# Side-chain changes at the interface of a minibinder and a MarR family regulator

The surface covered by the binder was mostly helical, with a patch of aromatic side chains beside a stretch of methionine, isoleucine and leucine, bordered by polar and charged residues. It belonged to a MarR family winged helix-turn-helix transcriptional regulator from Anaerococcus.

Target sequence: MKNITLEDIITLSNINFYTRIFSNESKNQEKLTYTESMIVNIIDSLEKPTVNELVRILNVSQPNISYKINTLVSKGYVKKVQSKEDGREFILKLTNKFLDYKKMSFSFVSQVLKNLEKKLDDEQIKDMYKFLALIKEEMQSLDCQYSYPQKLEG

Starting binder, 63 residues: GRRERLRRFLLPLLPQLRQMLAYVQAKARRDGTEGTGEYKAEVAALREAIAVLEQALAQVDAQ

Modelled complex:
């Protein structure tokens, strides 16, 4: 208990997020499979990738990935937009339906923070957000160790 | 770059999906539902997602 780490908090948040997304209590055909949910979140992480980028990264055939993407389009989470730079490529954009779904996950985290703010005084709330900002800075700094220096990429 | 960002997103998901699979299996054992088609379908879906994730991580790590 007294040795709770940031990793523990992140793990709990991720388990809660995936448990809520993959609820086993409904057989609704609009429900995303585990693989479909992973793919849509990969699209979000890559920020407007092409279908070909997904094929390369996921190491799957184009017909297979195209089928899964078309399912996400049919379910309303993804749009395919023809690339202006290469008319044979499609850029993948997330829809408002996905953004609302993503906000539902952040709504859980936001509710945790709102509940804490009810328990803390103003000074404690200020300190909490100060420490969160410091954690964010450290995470961004370590990310630069695997990426290139600030203002440079690749 | 994009591959590094993708790896950071994917890497923590593998133990979480494995933990979800273990939870589903343990719950079905406690409830006596291991023989149901619903349980079998869920285990298959989780194993598919884990296999895709393992392949994606192997591809990212190979480059």
């Amino acid at each position: 208990m007294k040795n709770i780490t940031l990793e523990d908090i992140i793990t709990l948040s991720n388990i809660n997020f995936y448990t809520r997304i993959f609820s086993n209590e409904s057989k609704n055909q609009e429900k995303l499979t585990y693989t479909e949910s992973m793919i849509v979140n990969i699209i979000d992480s890559l920020e407007k990738p092409t279908v070909n980028e997904l094929v390369r990264i996921l190491n799957v055939s184009q017909p297979n990935i195209s089928y899964k993407i078309n399912t996400l389009v049919s379910k309303g989470y993804v749009k395919k937009v023809q690339s202006k730079e290469d008319g044979r490529e499609f850029i993948l954009k997330l829809t408002n339906k996905f953004l609302d779904y993503k906000k539902m996950s952040f709504s859980f985290v936001s509710q945790v923070l709102k509940n804490l703010e009810k328990k803390l005084d103003d000074e404690q709330i200020k300190d909490m957000y100060k420490f969160l900002a410091l954690i964010k800075e450290e995470m961004q700094s370590l990310d630069c160790q695997y990426s290139y220096p600030q203002k440079l990429e690749g | 770059g994009r591959r590094e960002r993708l790896r950071r997103f994917l890497l923590p998901l593998l133990p979480q999906l494995r933990q979800m699979l273990a939870y589903v299996q343990a719950k079905a054992r406690r409830d006596g539902t291991e023989g149901t088609g619903e349980y079998k379908a869920e285990v298959a879906a989780l194993r598919e997602a884990i296999a895709v994730l393992e392949q994606a991580l192997a591809q990212v790590d190979a480059q």

In the starting model, binder helix 1 ran from target L46 and E53, past I42, to the aromatic patch of Y18, F22 and Y34. Binder helix 2 ran from target Y34, across M38, to L58 and N59. All structures and binding effects described here were computed, and experiments would be needed to confirm them. Each variant was made from the running best, initially the starting design, and compared with it. Changes always refer to binder positions.

## Helix 2 and the C-terminal end

With L46I, predicted binding came out weaker than for the starting design. Binder L46, in helix 2, had rested against target Y34. The variant could not be placed on the target with confidence, so its contacts were unknown. Isoleucine branches closer to the backbone than leucine and may have fitted less well beside the ring, but this reading was tentative. Leucine was retained.

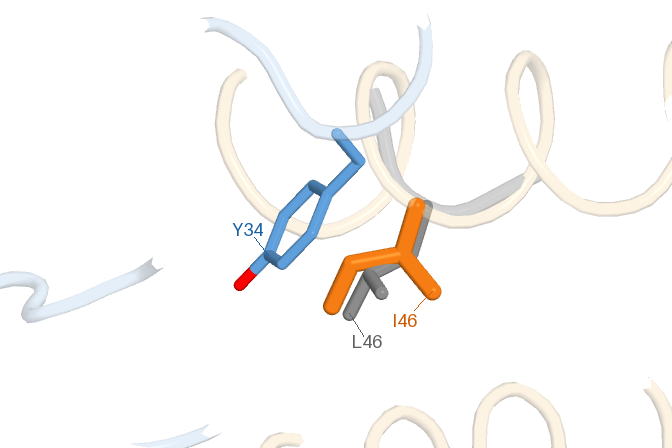
L46I beside target Y34, with the variant laid onto the earlier pose; close-ups show the old side chain in gray, the new one in orange and target residues in blue. In every panel, a dashed line is a polar contact in that particular model; only those that persist from model to model count as bonds in the text.

The A56M change was computed to be neutral for binding. Alanine in helix 2 had touched target L58, and the longer methionine also reached I42 and Q62. The pose shifted, with binder R2 and R5 gaining packing while binder L6 lost target L46. The wider reach brought no evident net benefit, and the change was set aside.

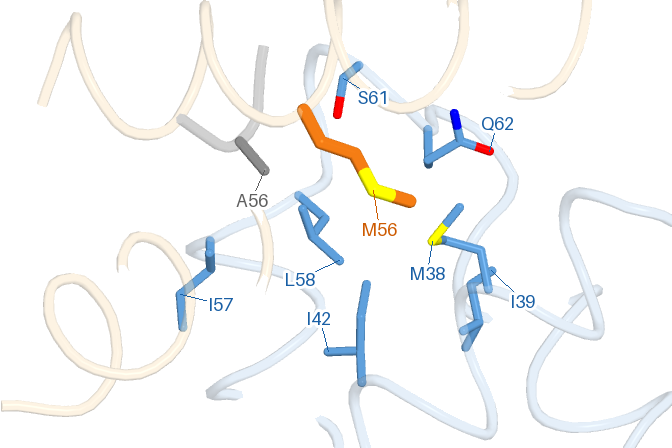
A56M among target M38, I39, I42, I57, L58, S61 and Q62.

The complex between the target and the A45D variant was predicted to be tighter than that of the running best. Alanine in helix 2 had only packed against target Y34. In a shifted pose, aspartate lay against target T33 and Y34 and hydrogen bonded to the backbone of Y34 and T35 and to the T35 side chain, while its own backbone also bonded to T35. Binder L6 lost contact with target I42.

Target Y34 and T35 sat where a loop gave way to a helix. Backbone NH groups at the start of a helix often lack partners, which probably made this a good site for a carboxylate. A45D was carried forward.

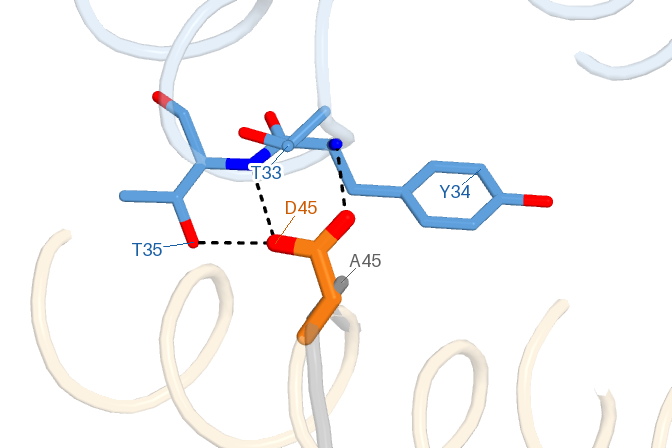
A45D with target T33, Y34 and T35, the old binder laid onto the new pose.

The modelled effect of E48V on binding was neutral. Glutamate in helix 2 had contacted target T35 and formed a salt bridge with K68. Valine kept only the T35 contact, while binder L13 gained packing against target Y18. The salt bridge may have contributed little, as is common for ion pairs exposed to water. The running best kept E48.

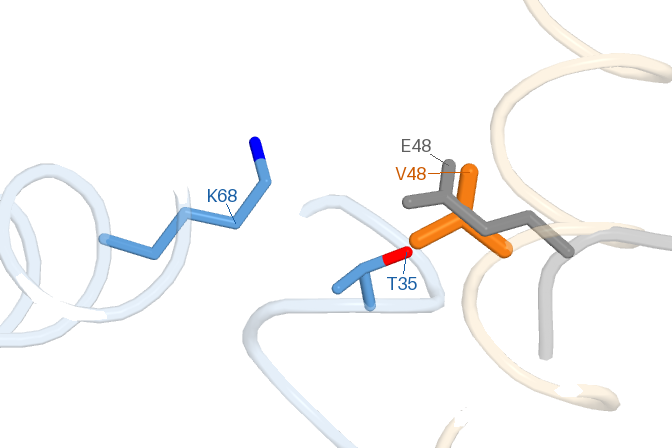
E48V with target T35 and K68.

Once Q63G was made, the binder was expected to grip the target about as tightly as the running best did. This terminal loop residue had no persistent contact with the target as either glutamine or glycine, consistent with the lack of effect. The change was not adopted.

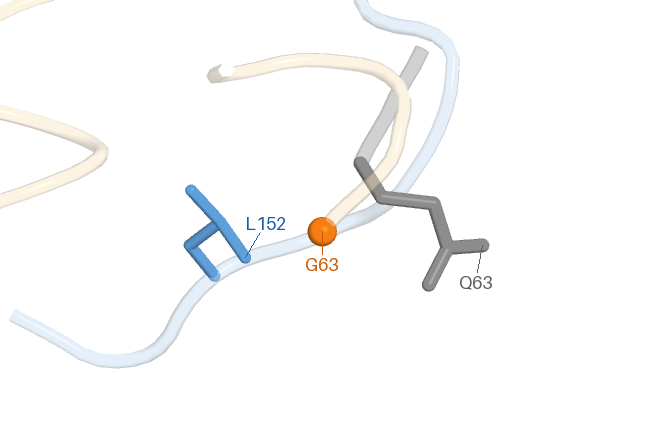
Q63G shown with target L152.

With L53G, predicted binding came out far stronger than for the running best. Both residues at this helix 2 position only grazed target M38, so the local contacts did not explain the gain. The pose shifted: binder L6 exchanged target I57 for I42 and S45, and binder E48 gained a hydrogen bond to target Q62, while binder F9 and L10 lost target S45 and I42, respectively. Removing the leucine may have let the helices settle differently, despite glycine's usual cost to helix stability. L53G joined A45D in the running best.

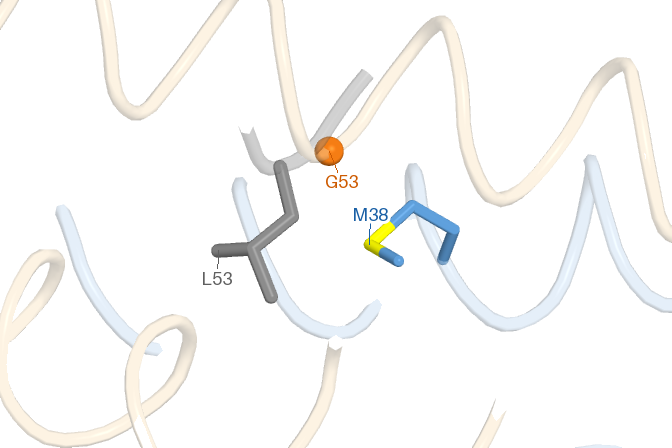
L53G beside target M38.

## The middle of helix 1 and the neighbouring helix 2 face

The Q16N variant was predicted to be neutral for binding. Glutamine in helix 1 had lain against target Y18, whereas the shorter asparagine only brushed I10, T11 and N14. As the pose moved, binder Q55 traded target V60 for N59, and binder E48 and V52 lost target Q62. The glutamine's contact with the ring appeared dispensable, but with nothing gained, Q16 stayed.

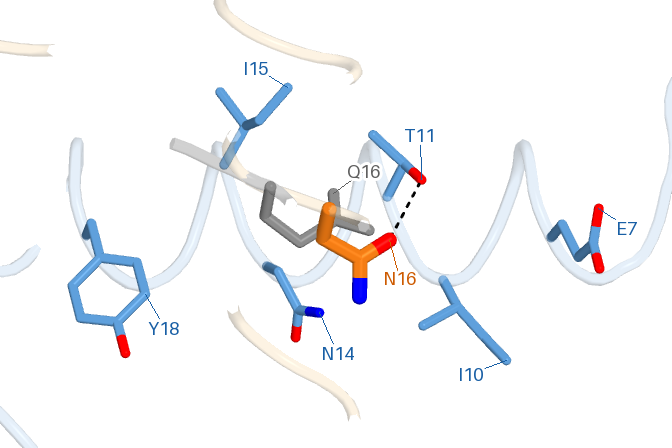
Q16N among target E7, I10, T11, N14, I15 and Y18.

The variant carrying both R3L and M20Q formed a tighter predicted complex than the running best. Both positions lay in helix 1. Binder R3 had made no lasting target contact, and leucine there lightly touched target L46 and I57. Binder M20 had packed against target Y34, and glutamine kept that packing while adding a hydrogen bond, a pairing that suits tyrosine's combination of ring and hydroxyl.

The pose shifted, binder A49 gained target T35, and the contacts of binder E48, V52 and Q55 rearranged as they had with Q16N. Neither change was tested alone, so the gain could not be assigned to either. Both were carried forward.

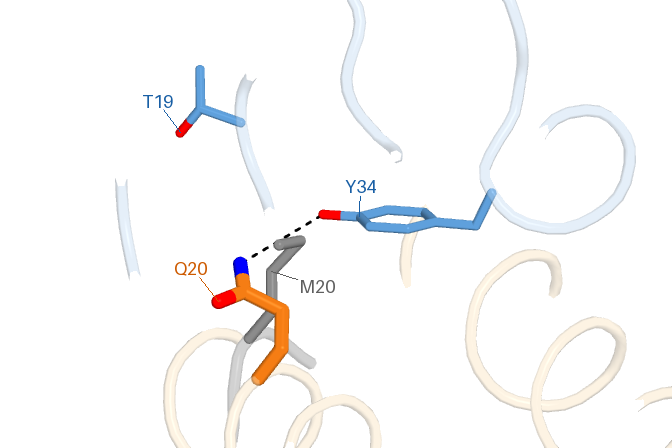
M20Q with target T19 and Y34.

Q55T had a neutral computed effect on binding. Glutamine and threonine at this helix 2 position both lay against target L58 and N59, suggesting that a shorter polar side chain was enough to maintain the contact. The running best was unchanged.

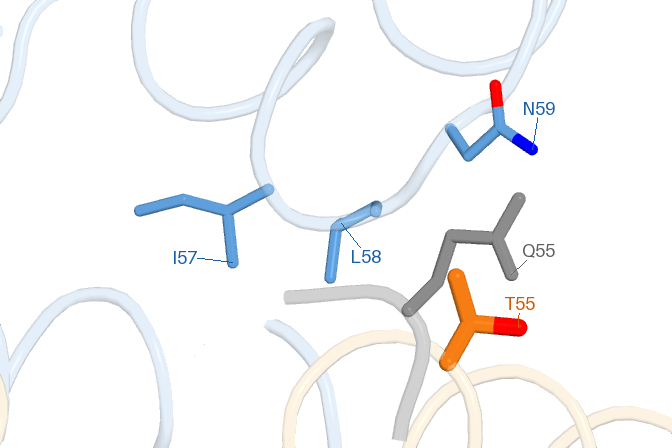
Q55T with target I57, L58 and N59.

Once A49I was made, the binder was predicted to hold the target far more loosely than the running best did. Alanine in helix 2 had sat against target Y34 and T35, with its backbone hydrogen bonded to T35. Isoleucine touched target T35 and M38 but lost Y34 and the hydrogen bond. Binder F9 gained target I42, while binder L10, E48 and Q55 lost packing against target M38, T35 and L58, respectively. The branched side chain was probably too bulky for so close an approach, and alanine was kept.

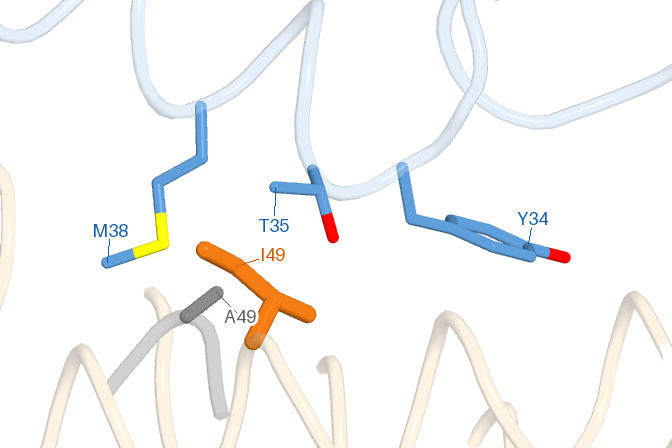
A49I with target Y34, T35 and M38.

With L11E, modelled binding came out about equal to that of the running best. Neither side chain at this helix 1 position engaged the target consistently, which probably explained why a charge could replace a hydrophobic group there. The change was not taken further.

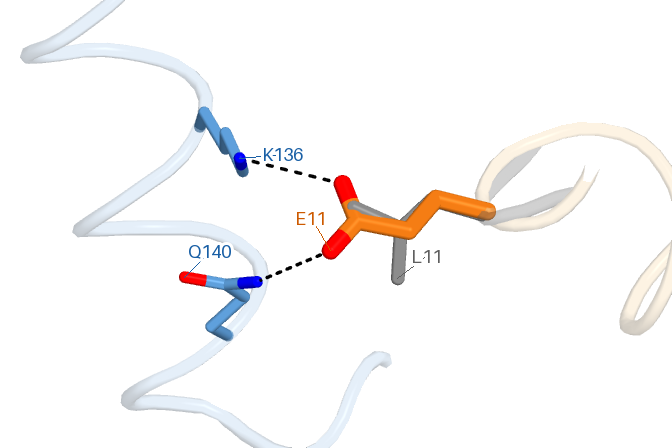
L11E with target K136 and Q140, the old binder laid onto the new pose.

## Polar sites, the aromatic patch and the rim

The D45W change was computed to be strongly destabilizing for binding. Tryptophan made only glancing contact with target Y34 and T35, and the hydrogen bonds formed by aspartate disappeared. A new hydrogen bond from binder R5 to the backbone of target D44 evidently did not compensate. An indole cannot accept hydrogen bonds as a carboxylate does, and its bulk probably also fitted poorly at the start of the target helix. D45 was retained.

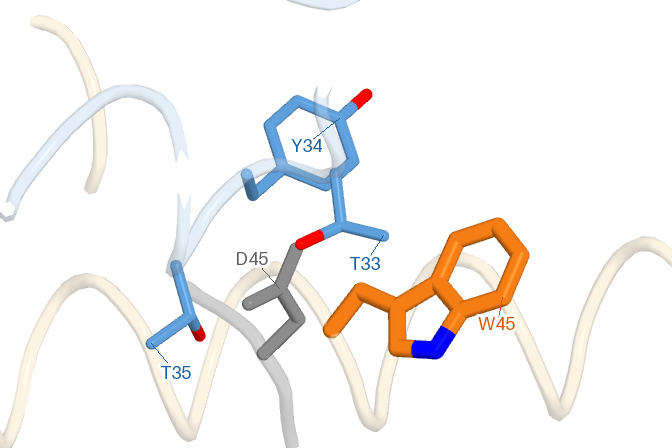
D45W with target T33, Y34 and T35.

The complex with the R2Y variant was predicted to be less tight than that of the running best. Arginine, near the start of helix 1, had packed against target L46, hydrogen bonded to its backbone and formed a salt bridge with target E53. Tyrosine preserved only the packing. The pose moved, separating binder L6 from target L46 and binder Q55 from target N59. A neutral ring seemed a poor substitute for a long, positively charged hydrogen bond donor, and R2 stayed.

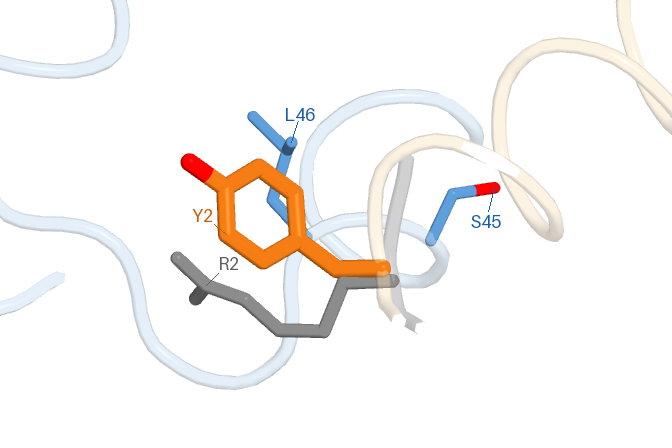
R2Y with target S45 and L46, the old binder laid onto the new pose.

The predicted effect of D45S was unfavorable for binding. Serine still touched target Y34 and bonded to its backbone, and the binder's own backbone still bonded to target T35. The packing against target T33 and the side chain's bonds to T35 were lost, although binder E48 gained a hydrogen bond to that threonine. A small hydroxyl apparently did part of the carboxylate's work, consistent with a milder penalty than for tryptophan. Aspartate remained.

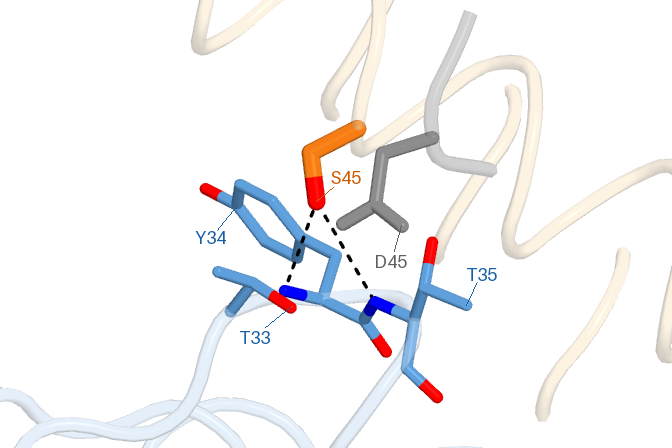
D45S with target T33, Y34 and T35.

Once Q16L was made, the expected grip on the target was about the same as for the running best. Leucine kept glutamine's contact with target Y18 and added N14 and F17. Although leucine generally suits aromatic neighbours, this result and Q16N together suggested that the amount of packing here mattered little. The change was left out.

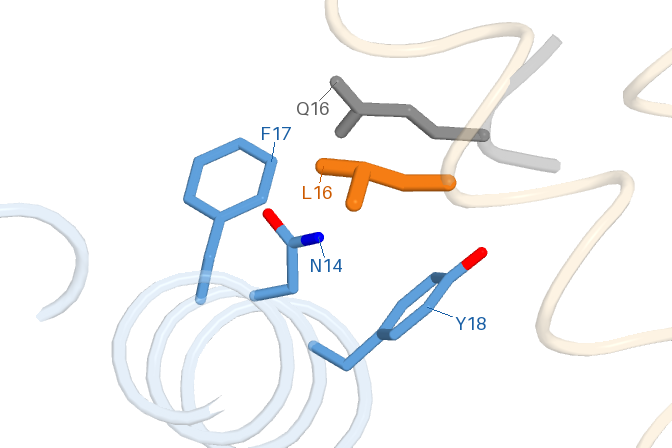
Q16L with target N14, F17 and Y18.

With R2L and L17Y together, computed binding came out weaker than for the running best. Leucine at position 2 still touched target L46 but lacked the backbone hydrogen bond and the salt bridge to target E53. Further along helix 1, tyrosine kept the contact of binder L17 with target F22, added packing against Y34 and M38, and hydrogen bonded to S37 and the M38 backbone. Target S45 passed from binder L6 to F9, and binder L10 lost target M38. Loss of the arginine was a plausible cause, given R2Y, but the effect of L17Y alone was unknown. Neither change was kept.

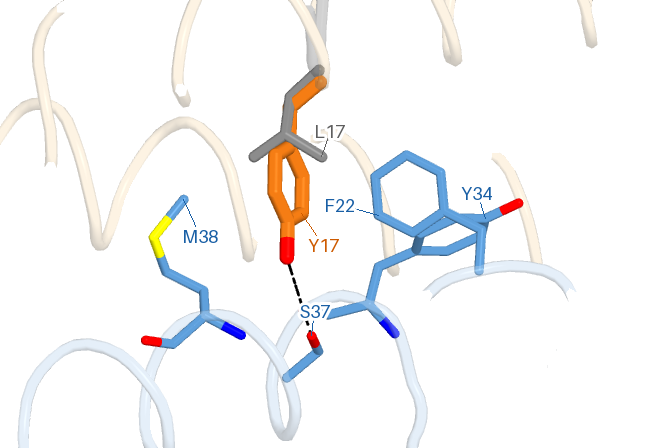
L17Y with target F22, Y34, S37 and M38, the old binder laid onto the new pose.

The pairing of D45V and D61V was predicted to be strongly destabilizing for binding. Valine at position 45 preserved packing against target T33 and Y34 and the bond from its own backbone to T35, but its side chain could form no hydrogen bonds. At position 61, late in helix 2, valine reached target L152 where aspartate had had no regular partner. Binder Q20 lost its hold on target Y34, while binder E48 gained a hydrogen bond to target T35. The other variants at position 45 pointed to the missing carboxylate, although a contribution from D61V could not be excluded. Both changes were dropped.

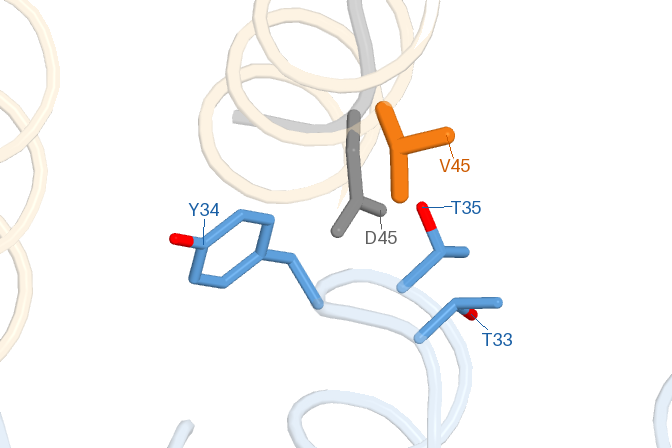
D45V with target T33, Y34 and T35.

The complex with the Q55V variant was modelled to be about as tight as that of the running best. Valine lay against target L58 and N59, as glutamine and threonine had, so this contact did not appear to need a polar group. Q55 was retained.

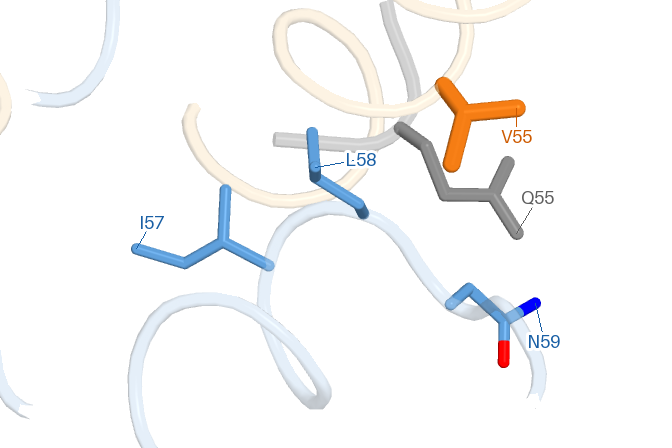
Q55V with target I57, L58 and N59.

## The interface as a whole

The overall best design carried R3L, M20Q, A45D and L53G. It was predicted to bind far more strongly than the starting design, and its interface was modelled with confidence.

Final binder sequence: GRLERLRRFLLPLLPQLRQQLAYVQAKARRDGTEGTGEYKAEVADLREAIAVGEQALAQVDAQ

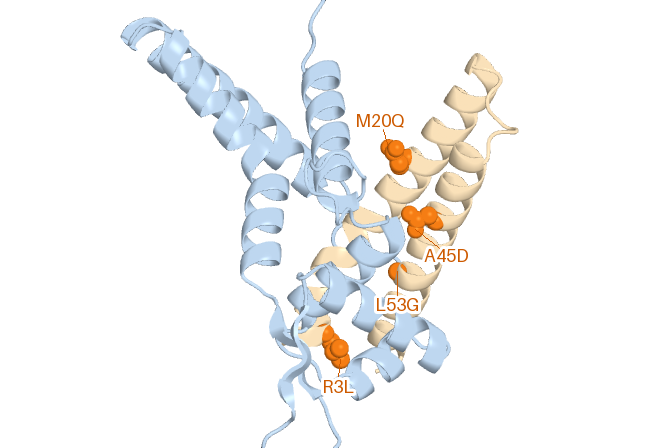
The whole final complex, with the target in pale blue, the binder in pale orange and side chains that differ from the start as orange spheres.

The predictions favored a binder with polar anchors on either side of a hydrophobic centre. Aspartate at binder position 45, facing target T33, Y34 and T35, did better than alanine, serine or tryptophan. Arginine at position 2 engaged both target E53 and the L46 backbone. Between them, binder L6, L10, L13, L17 and V52 covered target Y18, F22, M38, I42, L46 and L58, although most of those binder positions were never varied. Around target Y34, the favored binder had leucine at 46 and a small alanine at 49, with hydrogen bonds from E42 and Q20. Glutamine at 20 was supported only in combination with leucine at 3. Glycine was strongly preferred to leucine at 53, for reasons the contacts left unclear.

The substitutions tried at binder positions 11, 16, 48, 55, 56 and 63 made little predicted difference, even when they added packing. The predictions argued against removing the carboxylate at 45 or the arginine at 2, and against placing isoleucine at 46 or, especially, at 49.